# Shaping a minibinder against a Streptomyces SET domain protein

A histidine, able both to hydrogen-bond and to offer a flat ring, sits in a loop on this target, a SET domain-containing protein-lysine N-methyltransferase from Streptomyces. The structures and outcomes below come from a computational model and remain untested by experiment.

Target: MNDGYELQRTDAKGEGVFATRSFQLGETVMVGVIDRELDQNHSHASQIDEKRFVLHGGLVPKVNHSCEPNCGIHLNASGAHDLIARWSITAGQEITFDYAMRNYSVNHFAAHCQCGTPRCRDRITGWKGLPAERKADYHGFIAPYLIEIDHQLAATSADLTGKGSEQP

Starting binder, 66 residues: QELTPEQRERLARIDRVYLEDNLRRIEADPSLAAIREEVKEEQRKVETQPDGARKLSLFILRRLAQ

A model of the two together, with the target as the first chain:
């Protein structure tokens, strides 16, 4: 018995994790637990810090990417990533997050994104290459190390311009 | 299981990082002045609570969704 989600086959070759109950904005949808640390990132791994990668337990590794995701990332007290609802989720909807919400750089996905959403950006990338307006949409829902990287970059940019330019 | 003291401290730091990020979002947008005033009032209500920063972040996120 799971806690409001289950793995389902989405087509002959695909899998996804689907809600079996409703969730509200801010509610924890999936609780992350670290299974083990890894030497490098890969398609089922999670980047939890600039140089640290883990495999989460359970169904978290099976959650698919979306460019308009209903979940975001929240670091929990055990050091793992929870999935947190970004808006209301109803039973039957696929649980998704944007892989850029926790990966800084990603170059192990060569295929075009198949999420099918109106704002699909075609390529699955990390946070580093994410457009500024998309980063703004994700405030409150990303891994904390990404927040710190952006703060450091903004401080450096402000120093170079002398007046703290808003942004490009 | 109950959180260890180290885990509670980590969670508190995590909650502050998210709150600071949410506050920057609402400070940067002039159209959100009314929301900023609501946030100040809510902050006074929750600032003495053990999970106040997390509660305030949720308040901000829910308000922005409206």
């Amino acid at each position: 018995m799971n806690d409001g989600y289950e793995l389902q086959r989405t087509d002959a070759k695909g899998e996804g994790v689907f809600a079996t109950r409703s969730f509200q904005l801010g509610e924890t949808v999936m609780v992350g637990v670290i299974d083990r640390e890894l030497d490098q990132n890969h398609s089922h791994a999670s980047q939890i810090d600039e140089k640290r990668f883990v495999l989460h337990g359970g169904l978290v590794p099976k959650v698919n990417h979306s460019c308009e995701p209903n979940c975001g990332i929240h670091l929990n007290a055990s050091g793992a990533h929870d999935l947190i609802a970004r808006w209301s989720i109803t039973a039957g909807q696929e649980i998704t997050f944007d892989y850029a919400m926790r990966n800084y750089s990603v170059n192990h996905f060569a295929a075009h994104c198949q999420c099918g959403t109106p704002r699909c950006r075609d390529r699955i990338t990390g946070w580093k290459g994410l457009p500024a307006e998309r980063k703004a949409d994700y405030h409150g829902f990303i891994a904390p190390y990404l927040i710190e990287i952006d703060h450091q970059l903004a401080a450096t940019s402000a120093d170079l311009t002398g007046k703290g330019s808003e942004q490009p | 299981q109950e959180l260890t003291p180290e885990q509670r401290e980590r969670l508190a730091r995590i909650d502050r990082v998210y709150l600071e990020d949410n506050l920057r979002r609402i400070e940067a947008d002039p159209s959100l002045a009314a929301i900023r005033e609501e946030v100040k009032e809510e902050q006074r209500k929750v600032e003495t609570q053990p999970d106040g920063a997390r509660k305030l972040s949720l308040f901000i996120l829910r308000r922005l969704a409206q």

That histidine is the target's His139. The binder's first helix runs past it and the target's Ile147, Leu75 and Ala77, while its third helix meets the target's Leu25, Gly26 and Phe141. All changes are to the binder, each round starting from, and compared with, the best design so far.

## Round 1: R24Y and R62L

What if two arginines, in helices 1 and 3, become tyrosine and leucine?

Result: The pair is predicted to be deleterious. Arg24 grazes the target's Ile147 and His151, whereas tyrosine finds no lasting partner. Leu62 keeps arginine's contact with target Leu25, but binder Tyr18 loses target Gly140. Neither change can be blamed alone.

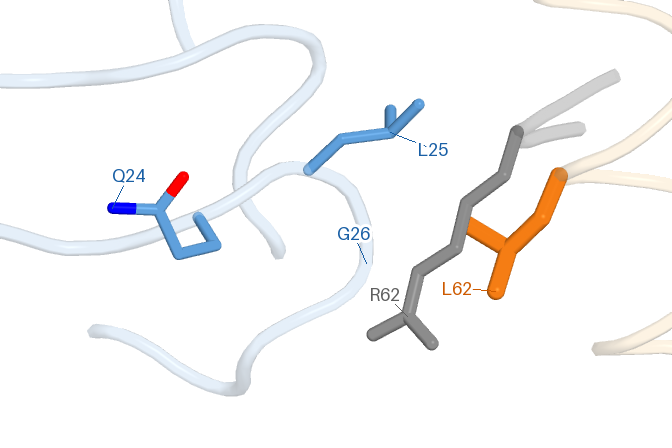
R62L beside target Gln24, Leu25 and Gly26, with the old side chain gray, the new one orange and target residues blue. Dashes in these pictures mark polar contacts in a single prediction; a bond that most other predictions lack is treated as absent in the text.

## Round 2: V17K

Can lysine replace valine in helix 1?

Result: The modelled interaction gets much weaker. Val17 rests against the target's Ile147; with lysine, the binder cannot be placed reliably. A long, charged side chain probably suits this hydrophobic spot poorly.

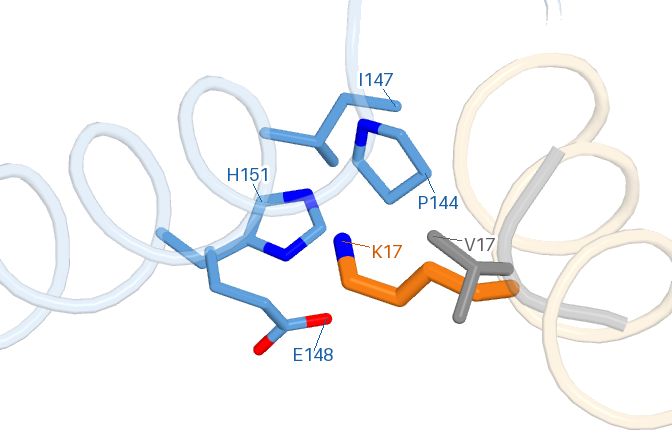
V17K, overlaid on the earlier pose, with target Pro144, Ile147, Glu148 and His151.

## Round 3: R54K

Does it matter which positive residue occupies this helix 3 position?

Result: The swap is predicted to be neutral and is not kept. Arg54 only brushes the target's His74, so little seems lost when lysine makes no consistent contact.

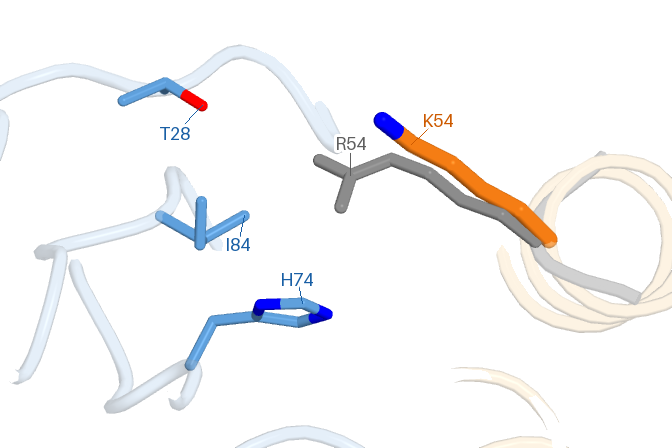
R54K near target Thr28, His74 and Ile84.

## Round 4: N22L

What does leucine do in place of a helix 1 asparagine?

Result: The change is predicted to be beneficial and is carried forward. Asn22 hardly reaches the target's His139 and Gly140, while leucine settles against both, and binder Val17 gains target Pro144. A nonpolar side chain plausibly covers this loop better.

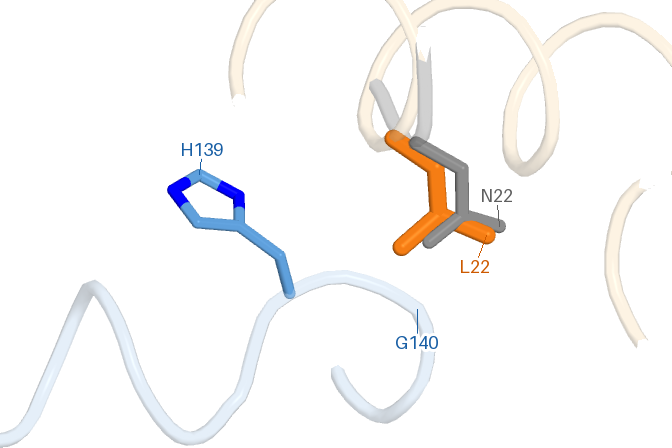
N22L with target His139 and Gly140.

## Round 5: Y18Q

Can glutamine stand in for the helix 1 tyrosine?

Result: The modelled interaction weakens sharply. Tyr18 lies against the target's His74, Gly140, Ile142 and Pro144 and hydrogen-bonds to the backbone of Leu75 and Ile142. Glutamine yields no trustworthy complex, perhaps because it offers hydrogen bonding without the ring's broad surface.

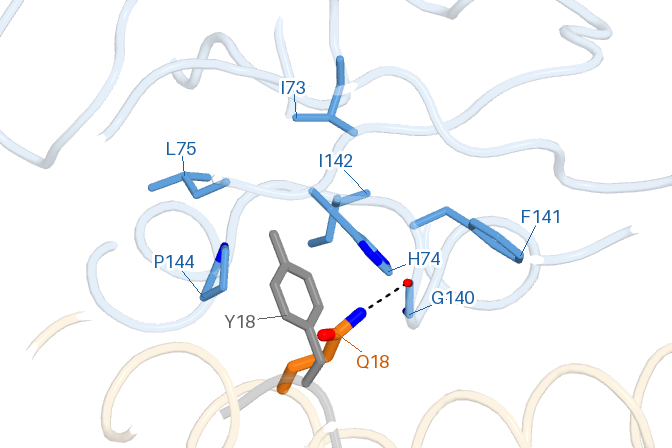
Y18Q among target Ile73, His74, Leu75, Gly140, Phe141, Ile142 and Pro144.

## Round 6: R10F and D21V

What happens when two charged helix 1 residues turn hydrophobic?

Result: Together they are predicted to be strongly deleterious. Arg10 hydrogen-bonds to the backbone of target Ala77, and Asp21 bonds to target His139 while touching Ile147. Neither new side chain can form such bonds, and the binder's placement becomes uncertain. Their separate effects are unknown.

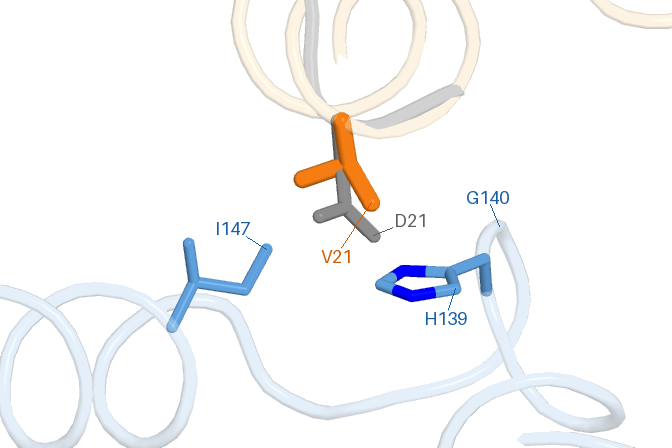
D21V, overlaid on the earlier pose, with target His139, Gly140 and Ile147.

## Round 7: Y18E

How does glutamate fare at position 18?

Result: A much weaker interaction is predicted. Tyrosine's contacts around the target's His74 and Pro144 give way to no dependable arrangement. As with glutamine, the missing ring is a likely cause, and burying a charge may add to the cost.

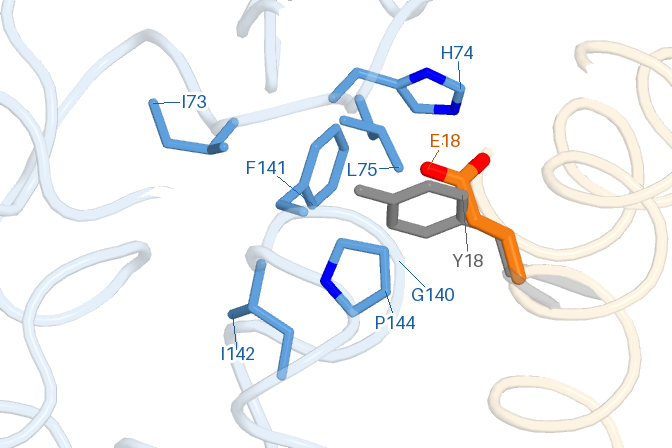
Y18E, overlaid on the earlier pose, with target Ile73, His74, Leu75, Gly140, Phe141, Ile142 and Pro144.

## Round 8: D21P

Can proline take the aspartate's place in helix 1?

Result: The change is predicted to be highly deleterious. Position 21 lets go of the target's His139 and Ile147, binder Leu22 loses its loop contacts, and binder Arg10 loses its bond to target Ala77. Proline lacks a backbone NH and may also distort the helix.

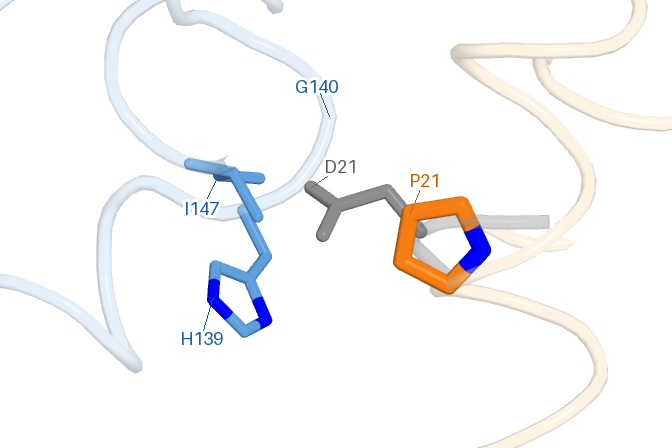
D21P with target His139, Gly140 and Ile147.

## Round 9: D21E

What if the acid is one carbon longer?

Result: The modelled interaction gets weaker. Glutamate preserves the hydrogen bond to target His139 and the contact with Ile147, but binder Leu22 parts from His139. Reach therefore seems to matter along with charge.

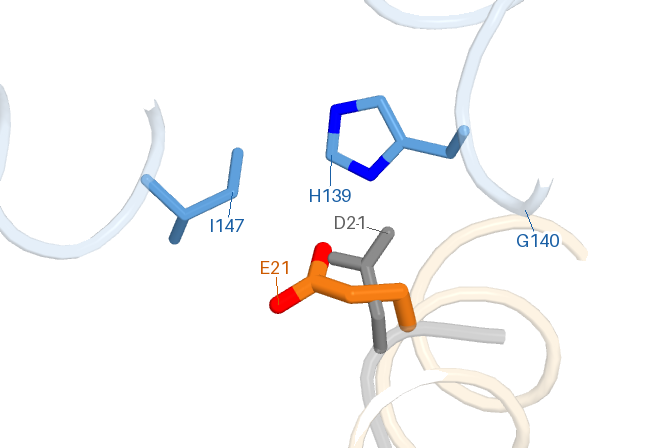
D21E with target His139, Gly140 and Ile147.

## Round 10: D21T and R62I

How do two beta-branched residues fare, in helices 1 and 3?

Result: The combination is predicted to be severely deleterious. Asp21 holds the target's His139 and Arg62 leans on its Leu25, but the variant has no reliable placement. Losing the aspartate is a plausible cause, though this round cannot isolate it.

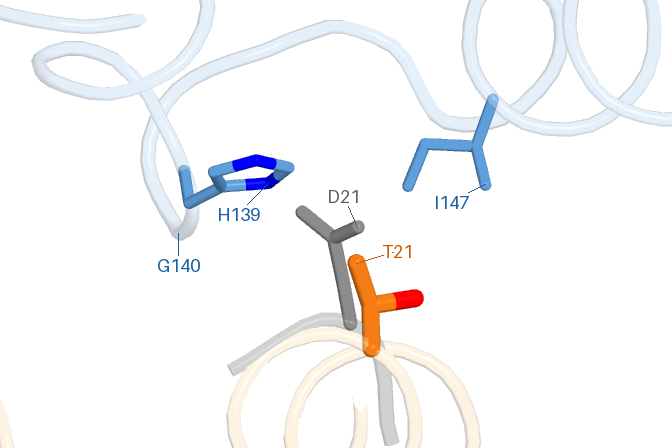
D21T, overlaid on the earlier pose, with target His139, Gly140 and Ile147.

## Round 11: E2P and A12I

What follows from proline in the opening loop and isoleucine in helix 1?

Result: The modelled interaction gets stronger, and both changes stay. Neither position touches the target consistently, before or after, so contacts explain neither the gain nor which change supplies it.

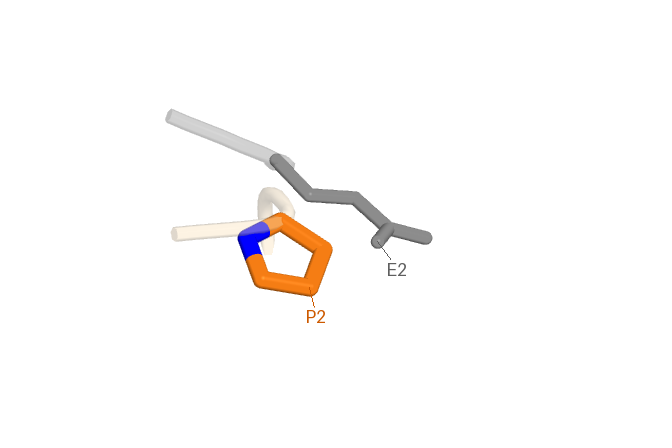
E2P, with no target residue near enough to draw.

## Round 12: D21L

Can leucine, similar in shape to aspartate, serve at position 21?

Result: Leucine is predicted to be deleterious. It meets the target's Pro144 and Ile147, and binder Ile14 picks up target Asn76. However, Asp21's hydrogen bonds to target His139 and the Gly140 backbone disappear, and the new contacts apparently do not compensate.

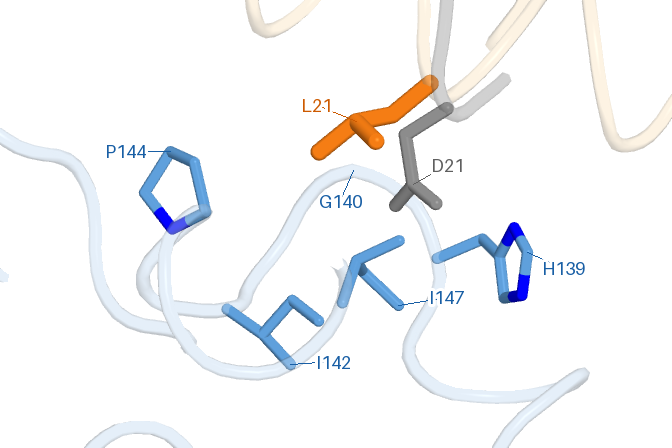
D21L with target His139, Gly140, Ile142, Pro144 and Ile147.

## Round 13: R62K

What does lysine do at position 62 in helix 3?

Result: The modelled interaction is essentially unchanged, and arginine stays. Arg62 now only skims the target's Leu25; lysine lies against it more fully, without evident benefit.

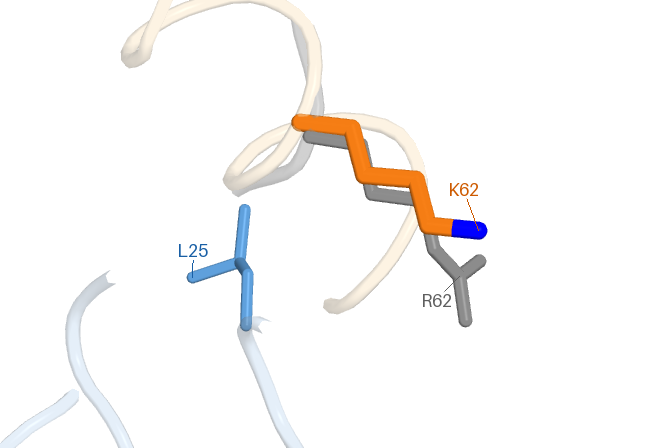
R62K beside target Leu25.

## Round 14: L11E and I14A

What if helix 1 trades two bulky hydrophobic residues for glutamate and alanine?

Result: The predicted interaction is far weaker. The binder sits differently: position 11 moves from grazing target Ala77 to meeting Leu75 and Pro144, while position 14 exchanges Leu75 for Pro144. A charge beside hydrophobic residues, lost bulk, or both could be responsible.

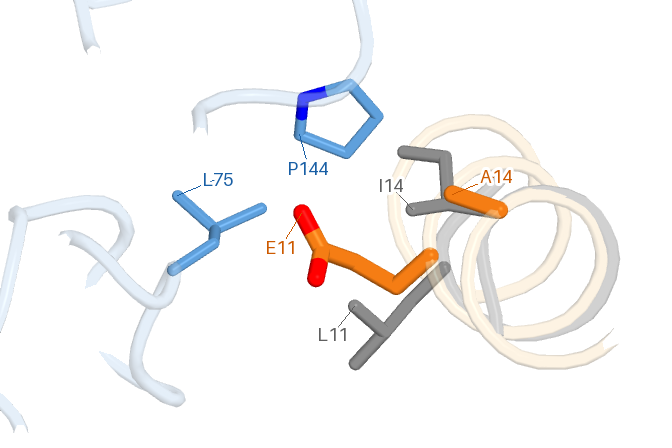
I14A and L11E with target Leu75 and Pro144, the old binder overlaid on the new pose.

## Round 15: V17T

Can threonine replace the similarly sized valine?

Result: The substitution is predicted to be strongly deleterious. Val17 here only lightly touches the target's Pro144 and Ile147, yet threonine leaves the complex poorly defined. Alongside V17K, this suggests a need for nonpolar character, although such light contacts hardly explain the size of the loss.

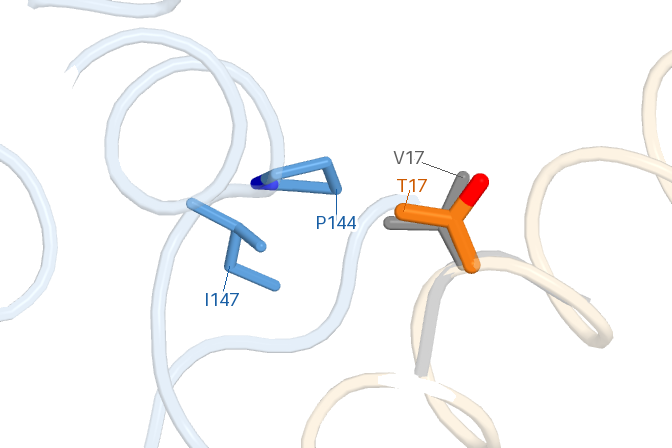
V17T, overlaid on the earlier pose, with target Pro144 and Ile147.

## Round 16: D21P

Does proline behave differently now that E2P and A12I are present?

Result: Again, the modelled interaction gets much weaker. Position 21 loses the target's His139, Gly140 and Ile147, and binder Arg25 leaves His139. A new bond from binder Arg62 to the target's Leu25 backbone seems little compensation.

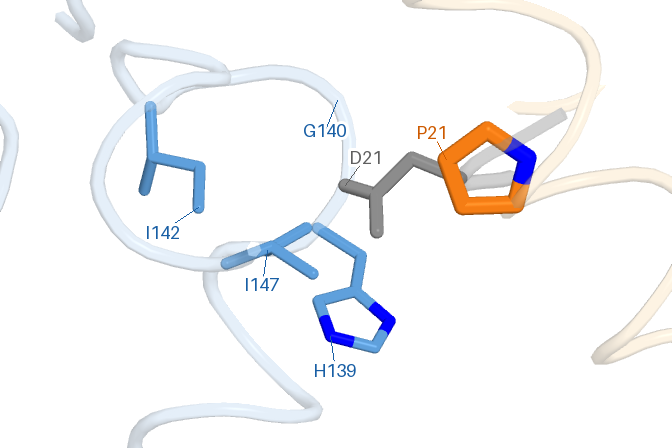
D21P with target His139, Gly140, Ile142 and Ile147.

## Round 17: R10W

What does tryptophan offer in place of Arg10 in helix 1?

Result: The change is predicted to be deleterious. The ring contacts the target's Leu75, Ala77 and Gly79, and binder Leu11 and Val17 gain contacts too. But the hydrogen bond to target Ala77's backbone goes, as does binder Gln7's contact there. Polar bonding may matter more here than added surface.

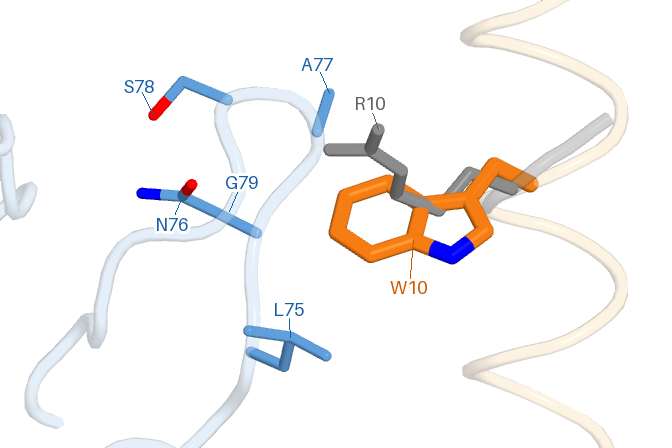
R10W with target Leu75, Asn76, Ala77, Ser78 and Gly79.

## Round 18: I14L

Does moving a side-chain branch in helix 1 matter?

Result: The modelled interaction strengthens, and leucine is kept. Ile14 contacts target Leu75; leucine adds Pro144 and Tyr145. The binder shifts, its Arg10 forming salt bridges with target Asp49 and Glu148 and its Leu11 reaching Leu75. These gains appear to outweigh losing binder Gln7's contact with target Ala77 and Tyr18's bonds to the target's Ile73 and Leu75 backbone.

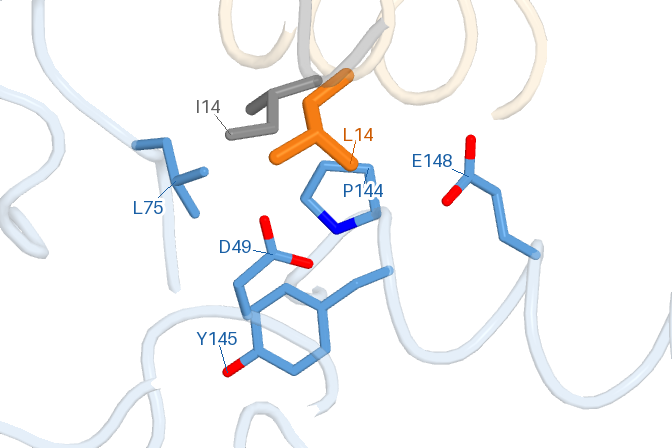
I14L with target Asp49, Leu75, Pro144, Tyr145 and Glu148, the old binder overlaid on the new pose.

## Round 19: D21H

Can histidine, itself capable of hydrogen bonding, replace Asp21?

Result: The predicted effect is strongly deleterious. Histidine retains only target Ile147, losing the bonds to His139 and Gly140, while binder Arg25 loses its bonds to the target's Asp137 and His139 backbone. The ring probably cannot reproduce the short acid's geometry.

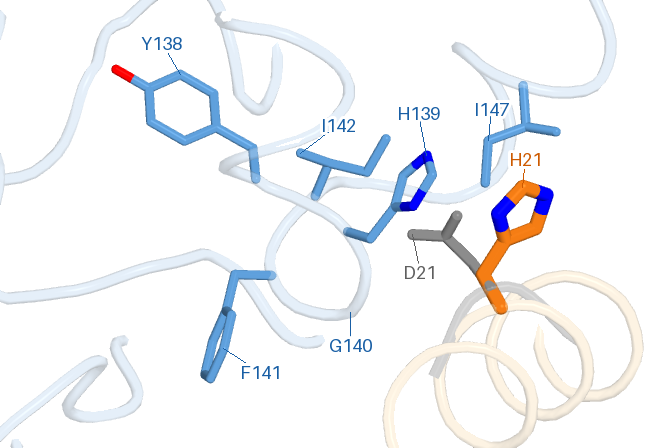
D21H with target Tyr138, His139, Gly140, Phe141, Ile142 and Ile147.

## What this target wants from a binder

The best design overall carries E2P, A12I, I14L and N22L. Its interface is confidently modelled, and its predicted interaction is far stronger than the starting design's.

Final binder: QPLTPEQRERLIRLDRVYLEDLLRRIEADPSLAAIREEVKEEQRKVETQPDGARKLSLFILRRLAQ

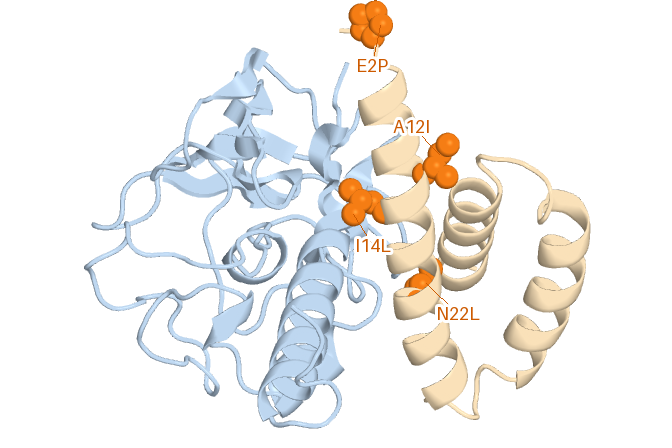
The final complex, with the target pale blue, the binder pale orange and the changed side chains as orange spheres.

The predictions favor an interface carried by helix 1. Binder Tyr18 supplies a ring against the target's His74, Gly140 and Pro144. Binder Asp21 supplies a short acid that bonds to target His139 and Gly140, and no replacement tried matches it. Around them, the predictions favor nonpolar residues: Leu14 against the target's Leu75, Pro144 and Tyr145, Val17 against its Pro144 and Ile147, and Leu22 over its Gly140.

At the edges, binder Arg10 pairs with the target's Asp49 and Glu148, and binder Arg25 bonds to the backbone of the His139 loop. In helix 3, lysine at 54 or 62 is neutral when tried, although Arg54 bonds to the target's Leu75 and Asn76 backbone in the final complex.

The predictions argue against polar or charged residues at 17, giving up the ring at 18, replacing the aspartate at 21, especially with proline or histidine, and trading Arg10 for tryptophan.